Researcher: The site on this target, the TIR-like domain protein ThsB from Clostridium perfringens, mixes exposed aromatic rings with charged side chains. How does a small protein cover the greasy parts without burying a charge that has no partner? The starting design is a 68-residue minibinder.

Target sequence: MNIFISYKHLEYDVYYVDDISKGLPKVIDYVIWIENKFKNRINYVYKGEQKNEDLSNKNYIYIWEKLKYKIYNTSLTIILISPNMKELYRCERDQWIPWEILYSLKKPLKNGMEINSNAILAIILPNKKNNYDYFSHNKLFRILSKNIKSGYVPMVNWDEFKYNCDYYINKAFKTQKEISNILISTNI

Starting binder: MFRRYRSPAHLKYFRELFLIFDSGLSDDEAVRALKDLLRRYPDDPDFREFLEQFFSEEEVEEILAQAR

The two are predicted to dock like this:
């Protein structure tokens, strides 16, 4: 299981995380908590390390296949919902999270053995007042809200996830296995 | 933590890649679209940083040099 974490990178309206937050709390503290919990199972969209091979004159088919592999090498996407996750004055298609969801849902069929979509789990983070009162379906990205409402994306508050991680991760994978019975939305 | 950063400036490249992946193109057509993308942003440090999310610095230099 390789995990991709999708979140608003410059988000500060969150509650602190015990033993991790130093100074002002920020969404990255929650990412660090998840990384520590699942250290052997996290894979980012990441910079590849290569042996010292001369890549001069590599054909673009090789480059294309390697790019595909690096982008689509995860099986679970975790979305961290935070108070300022969506920038209200910009189109949704000009923001990162909708595209990260779309990439998670529409994986290319390669080698015939893969599931077409990642399992996806949405975690609602507590705000700086340590509550969830900011949360509203109407304020989510459309692609996220529709897939939560259809049942493809399970949703959980941070406090519940923190003490029962495996249950909610398994719920997301169970839902993924039933994808043929669930209407998914791929419109940004 | 390997994800270095995710800049608003990189999103346009990520969108263009998705359109290639989701286009129904043959492998030859997709490779041609990739070549066009790689040529579209010559000497663009944001595009270089975007490619470095997937490739080593040495690989990125070679990829961009081939595209020129």
């Amino acid at each position: 299981m390789n995990i991709f974490i999708s979140y608003k990178h410059l988000e500060y309206d969150v509650y602190y995380v015990d033993d991790i937050s130093k100074g002002l709390p920020k969404v990255i503290d929650y990412v660090i908590w998840i990384e520590n919990k699942f250290k052997n199972r996290i894979n980012y969209v990441y910079k590849g390390e290569q042996k010292n091979e001369d890549l001069s004159n590599k054909n673009y088919i090789y480059i294309w296949e390697k790019l595909k592999y690096k982008i689509y090498n995860t099986s679970l996407t975790i979305i961290l919902i935070s108070p300022n996750m969506k920038e209200l004055y910009r189109c949704e298609r000009d923001q990162w999270i909708p595209w990260e969801i779309l990439y998670s849902l529409k994986k290319p069929l390669k080698n015939g053995m893969e599931i077409n979509s990642n399992a996806i789990l949405a975690i609602i983070l507590p705000n700086k007042k340590n509550n969830y009162d900011y949360f509203s379906h109407n304020k989510l990205f459309r692609i996220l809200s529709k897939n939560i409402k259809s049942g493809y994306v399970p949703m959980v508050n941070w406090d519940e996830f923190k003490y029962n991680c495996d249950y909610y991760i398994n719920k997301a994978f169970k839902t993924q296995k039933e994808i043929s019975n669930i209407l998914i939305s791929t419109n940004i | 933590m390997f994800r270095r950063y995710r800049s608003p400036a990189h999103l346009k490249y990520f969108r263009e890649l998705f359109l290639i992946f989701d286009s129904g193109l043959s492998d030859d057509e997709a490779v041609r679209a990739l070549k066009d993308l790689l040529r579209r942003y010559p000497d663009d440090p944001d595009f270089r940083e975007f490619l470095e999310q997937f490739f080593s610095e040495e690989e990125v230099e070679e990829i961009l040099a081939q595209a020129r």

Modeller: All the structures and binding effects here are predictions, and none comes from measurement. The binder's first helix lies along target W96, W99 and Y103, its second covers target Y60 and W64, and its third reaches target L67 and I71. Each mutant is compared with the reference, the best design so far.

Researcher: Imagine a mutant that differs only by D22->Y, A30->M, L34->W and F54->W. How does its affinity compare?

Modeller: Its predicted affinity is lower. Binder Y22 still touches target K106 but cannot form the aspartate's salt bridge. W34 extends from target W64 to I63 and L67, while M30 and W54 keep the old partners. Binder F14 and F18 lose backbone hydrogen bonds to target Y103, so the added bulk may shift the first helix.

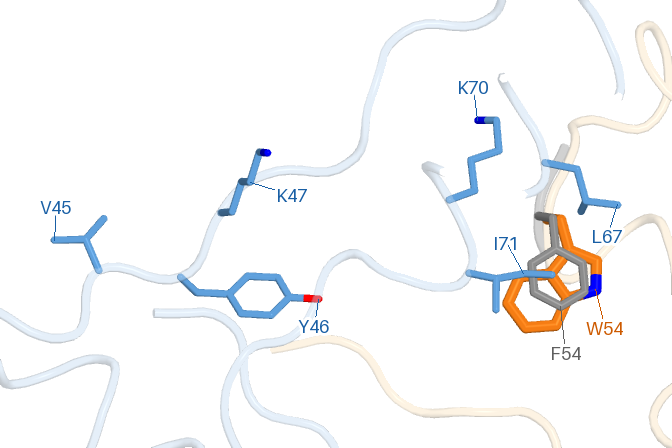
Binder F54->W near target L67, K70 and I71, with the old side chain gray, the new one orange and target residues blue. Here and below, any dashes link polar atoms that lie close in one sampled model; the discussion ignores those that don't recur across predictions.

Researcher: Consider F18->M with Q66->M. Do they raise, lower or preserve binding?

Modeller: They lower predicted binding. Binder F18 spans target W99, L102, Y103 and K106, whereas methionine reaches only W99 and Y103. M66 spreads over target K58, N59, Y60 and I63, but its side chain cannot replace glutamine's hydrogen bond to the target L55 backbone. Either loss could be responsible.

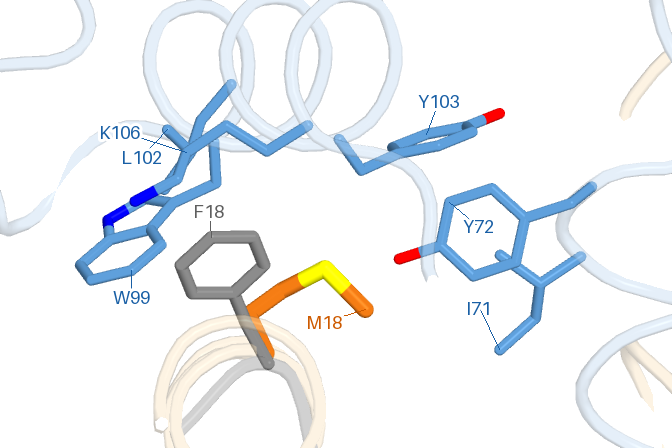
Binder F18->M beside target W99, L102, Y103 and K106.

Researcher: Do R4->A and E52->Q compromise recognition of the target?

Modeller: No, predicted recognition is about the same, and the reference stays. Binder R4 has no lasting contact, and alanine only grazes target H9. Binder E52 brushes target K47, a touch that glutamine loses. Both seem peripheral in this pose.

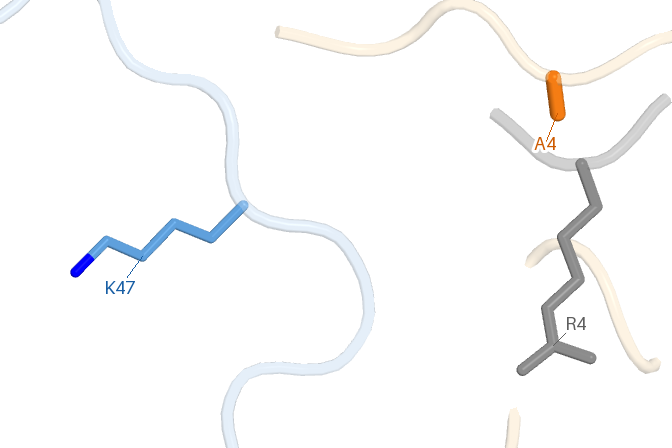
Binder R4->A, shown with target K47.

Researcher: How does affinity compare with L11->P, F14->W, L17->F and Q53->N?

Modeller: It is predicted to be far lower, and no reliable pose emerges. In the reference, binder L11 and F14 share target W96 and W99, and L17 meets target L67. Proline lacks the amide hydrogen that a helix uses, and the larger rings may crowd this face, but the causes cannot be separated.

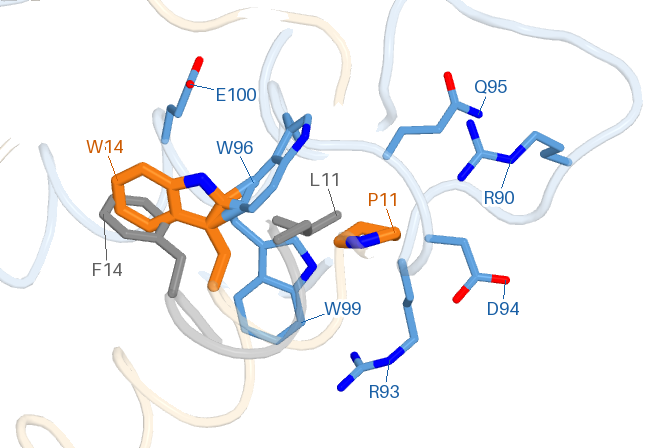
Binder F14->W and L11->P near target D94, Q95, W96 and W99.

Researcher: What do F14->L and F21->M do to binding?

Modeller: They lower it sharply in the prediction. Leucine at binder position 14 keeps target W96 and Y103 but no longer reaches W99. Binder M21 keeps target W64, K68, I71 and Y72 but gives up Y103. Both edits remove a ring from an aromatic cluster, and this pair alone cannot show which matters more.

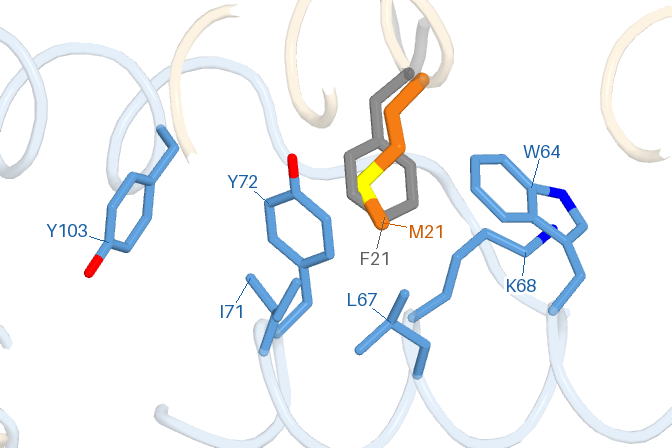
Binder F21->M among target W64, K68, I71, Y72 and Y103.

Researcher: Is recognition compromised by D22->L, K35->R, E52->K and F54->M?

Modeller: Yes, predicted recognition suffers badly, and the binder's placement becomes uncertain. Leucine cannot pair with target K106 as binder D22 does, and methionine replaces the ring lying against target L67, K70 and I71. The edits also shift the binder's charge toward positive near a lysine-rich surface, which may contribute.

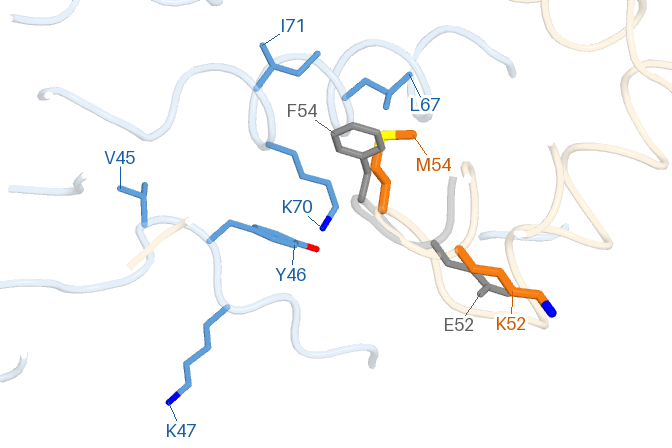
Binder F54->M and E52->K near target K47, L67, K70 and I71.

Researcher: Imagine F2->M, L11->A, E52->L and E62->K together. Where does affinity stand?

Modeller: Far below the reference, by prediction, with no trustworthy pose. Binder F2 and E52 hardly engage the target, but L11 nestles among target D94, Q95, W96 and W99, a space alanine would probably underfill. Lysine at binder position 62 might be expected to suit nearby target D54, yet any such benefit is hidden in this combination.

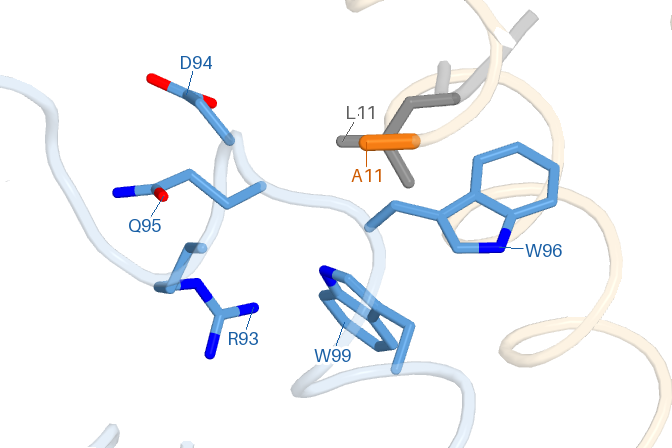
Binder L11->A beside target D94, Q95, W96 and W99.

Researcher: Consider M1->I, L17->V, F21->I and F54->I. Which way does binding move?

Modeller: Predicted binding goes down. Binder V17 only skims target L67, which leucine contacts firmly. I21 loses target I71 and Y103 while picking up P108, and binder I54 loses target I71 too. These shorter, branched side chains seem to leave that hydrophobic patch poorly covered.

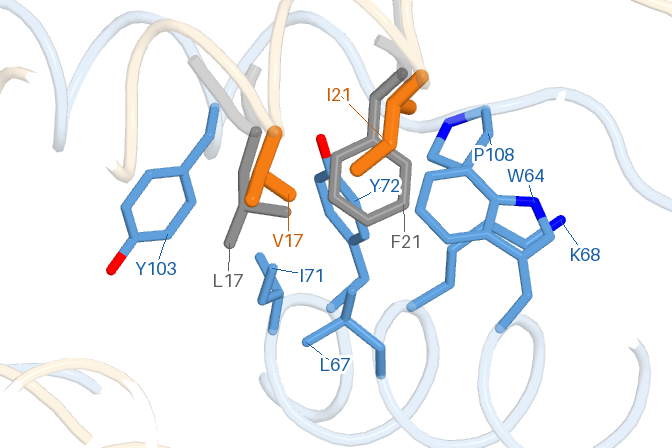
Binder F21->I and L17->V near target W64, L67, I71, Y103 and P108.

Researcher: Do F21->M and V31->I compromise recognition?

Modeller: No, predicted recognition improves, and this mutant becomes the reference. Binder M21 trades target Y103 for L67 and keeps W64, K68, I71 and Y72. I31 meets the same target Y60, I61 and W64 as valine, perhaps more snugly with its extra carbon. Binder R4 also gains a salt bridge to target E35. Neither edit is isolated, but methionine evidently can fit at position 21, which casts suspicion on F14->L in the earlier pair.

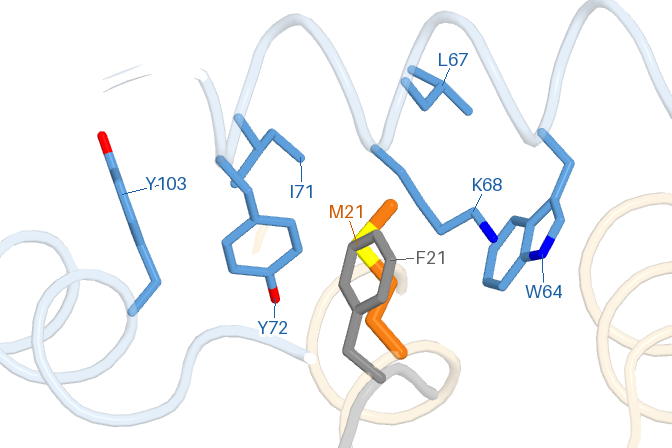
Binder F21->M beside target W64, L67, K68, I71 and Y72.

Researcher: Starting from that reference, how does affinity compare with R4->Q, S7->T, H10->T and E62->Q?

Modeller: Predicted affinity is higher, so these edits are carried forward as well. Binder Q62 keeps its contact with target L55, adds a hydrogen bond to that residue's backbone and lies against target D54, where a neutral amide plausibly fits better than an acid. Binder T7 retains the backbone hydrogen bond to target W96, and T10, like histidine, only grazes that ring. Q4 gives up the salt bridge to target E35, so the contacts explain the gain only in part.

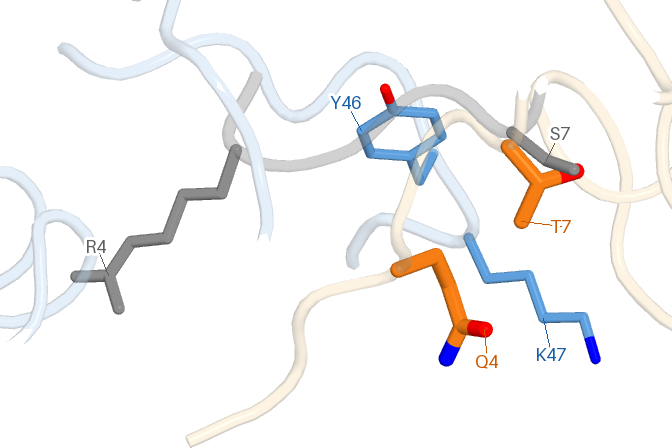
Binder R4->Q and S7->T near target Y46 and K47, with the old binder laid onto the new pose.

Researcher: Do F2->W, F14->Y, D22->K and Q53->N raise, lower or preserve binding?

Modeller: They greatly lower predicted binding, and the pose is no longer dependable. Binder K22 would offer target K106 a like charge in place of a salt bridge. Tyrosine adds a hydroxyl where binder F14 sits among target W96, W99 and Y103, possibly with no partner for it. Binder positions 2 and 53 have little contact to lose.

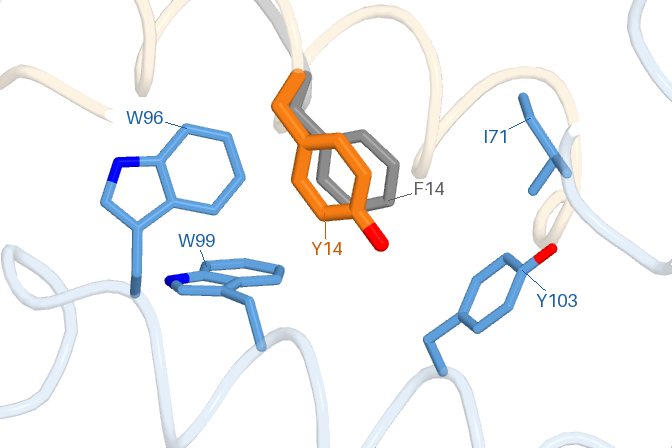
Binder F14->Y among target W96, W99 and Y103.

Researcher: How does recognition fare with R3->Q, Y5->F, F14->L and A67->L?

Modeller: It is severely compromised in the prediction, with no convincing placement. Binder R3 now supplies the salt bridge to target E35, which glutamine cannot form. Y5 rests against target H9 and L10, and A67 just brushes target Y60. F14->L again accompanies a large drop, which fits a need for that ring without proving it.

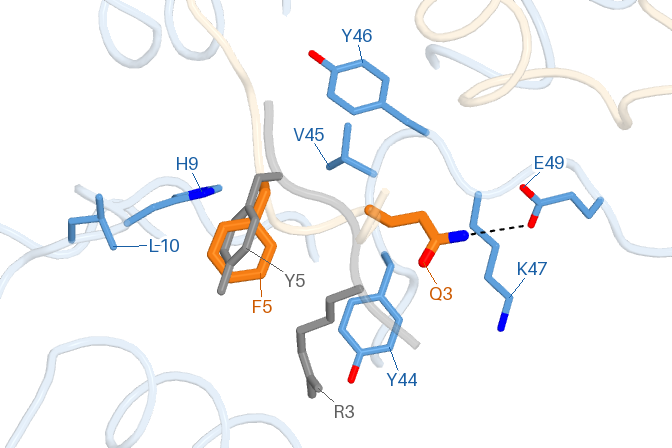
Binder R3->Q and Y5->F near target H9, L10, Y44 and K47.

Researcher: Imagine the reference with F2->L, R15->W, I20->T and Q53->R. What happens to affinity?

Modeller: Predicted affinity falls steeply, and the complex has no well-defined pose. Binder R15 pairs with target D94, hydrogen-bonds to the target R93 backbone and leans on W99. Tryptophan could supply the surface but not the charge. Threonine also puts a smaller, polar group where binder I20 covers target W64. Both are plausible costs.

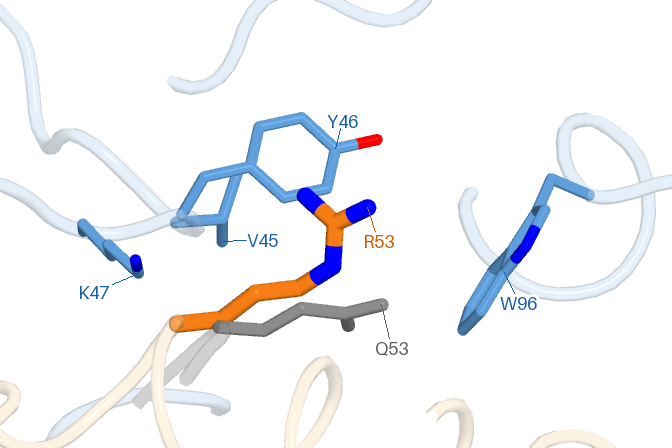
Binder Q53->R near target K47 and W96, with the mutant laid onto the earlier design's pose.

Researcher: Consider L11->A, K35->R, E52->K and E57->D. What is their effect on binding?

Modeller: They lower modelled binding by a wide margin. Binder A11 still touches target D94, Q95 and W96 but falls short of W99, and binder R6 loses its hydrogen bond to target Y103. R35 keeps lysine's contact with target Y60, while binder positions 52 and 57 stay uninvolved. Binder T10 and F50 gain contact with target W96, apparently without compensating. The shortened side chain at position 11 is the likeliest cause.

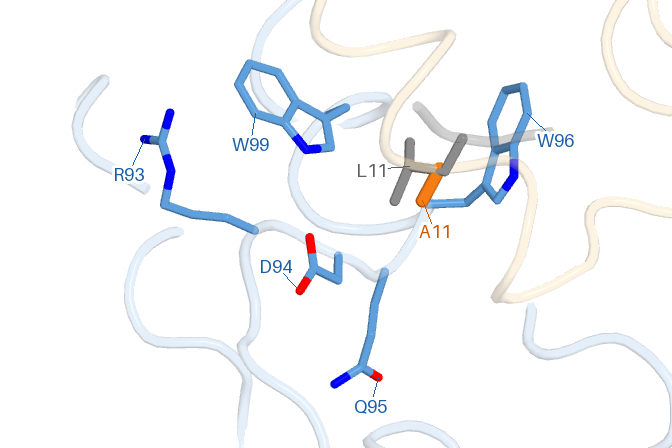
Binder L11->A next to target Q95, W96 and W99.

Researcher: Do R6->N, F54->I, F55->M and Q66->E compromise recognition?

Modeller: Yes, heavily, according to a prediction that yields no credible pose. Binder R6 lies along target W96, pairs with E100 and hydrogen-bonds to Y103, and asparagine has neither its reach nor its charge. The rings of binder F54 and F55, which share target L67, go too. Glutamate also lacks the side-chain donor that binder Q66 offers the target K58 backbone. Any of these could contribute.

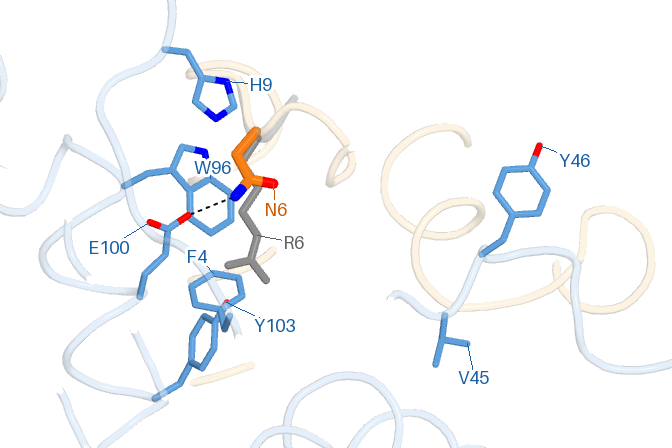
Binder R6->N near target W96, E100 and Y103.

Researcher: Which design comes out best overall, and what does this target want?

Modeller: The best carries R4->Q, S7->T, H10->T, F21->M, V31->I and E62->Q. It has a confidently modelled interface and is predicted to bind far better than the starting design.

Final binder: MFRQYRTPATLKYFRELFLIMDSGLSDDEAIRALKDLLRRYPDDPDFREFLEQFFSEEEVEQILAQAR

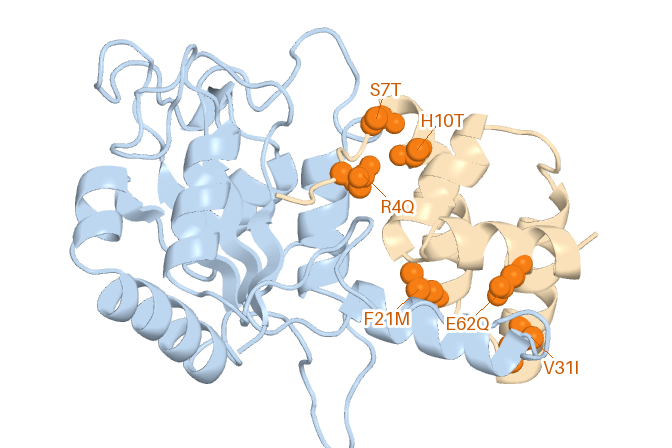
The final complex, with the target pale blue, the binder pale orange and side chains changed from the start as orange spheres.

Modeller: Since the edits come in groups, the needs of single positions are inferences. The predictions favor leucine at binder position 11 and phenylalanine at 14 and 18, against target W96, W99 and Y103. Across target Y60, W64, L67 and I71, they favor binder L17, I20, M21, I31, F54 and F55. Around that core, they favor complementary charges: binder R3 with target E35, R6 with target E100, R15 with target D94, and D22 with target K106. Neutral glutamines at binder positions 62 and 66 suit the exposed backbone of the target loop around L55 and K58.

The changes to avoid are shortening the side chains that reach target W99 and I71, putting proline or larger rings into the first helix's contact face, and removing or reversing the charges at binder positions 6, 15 and 22.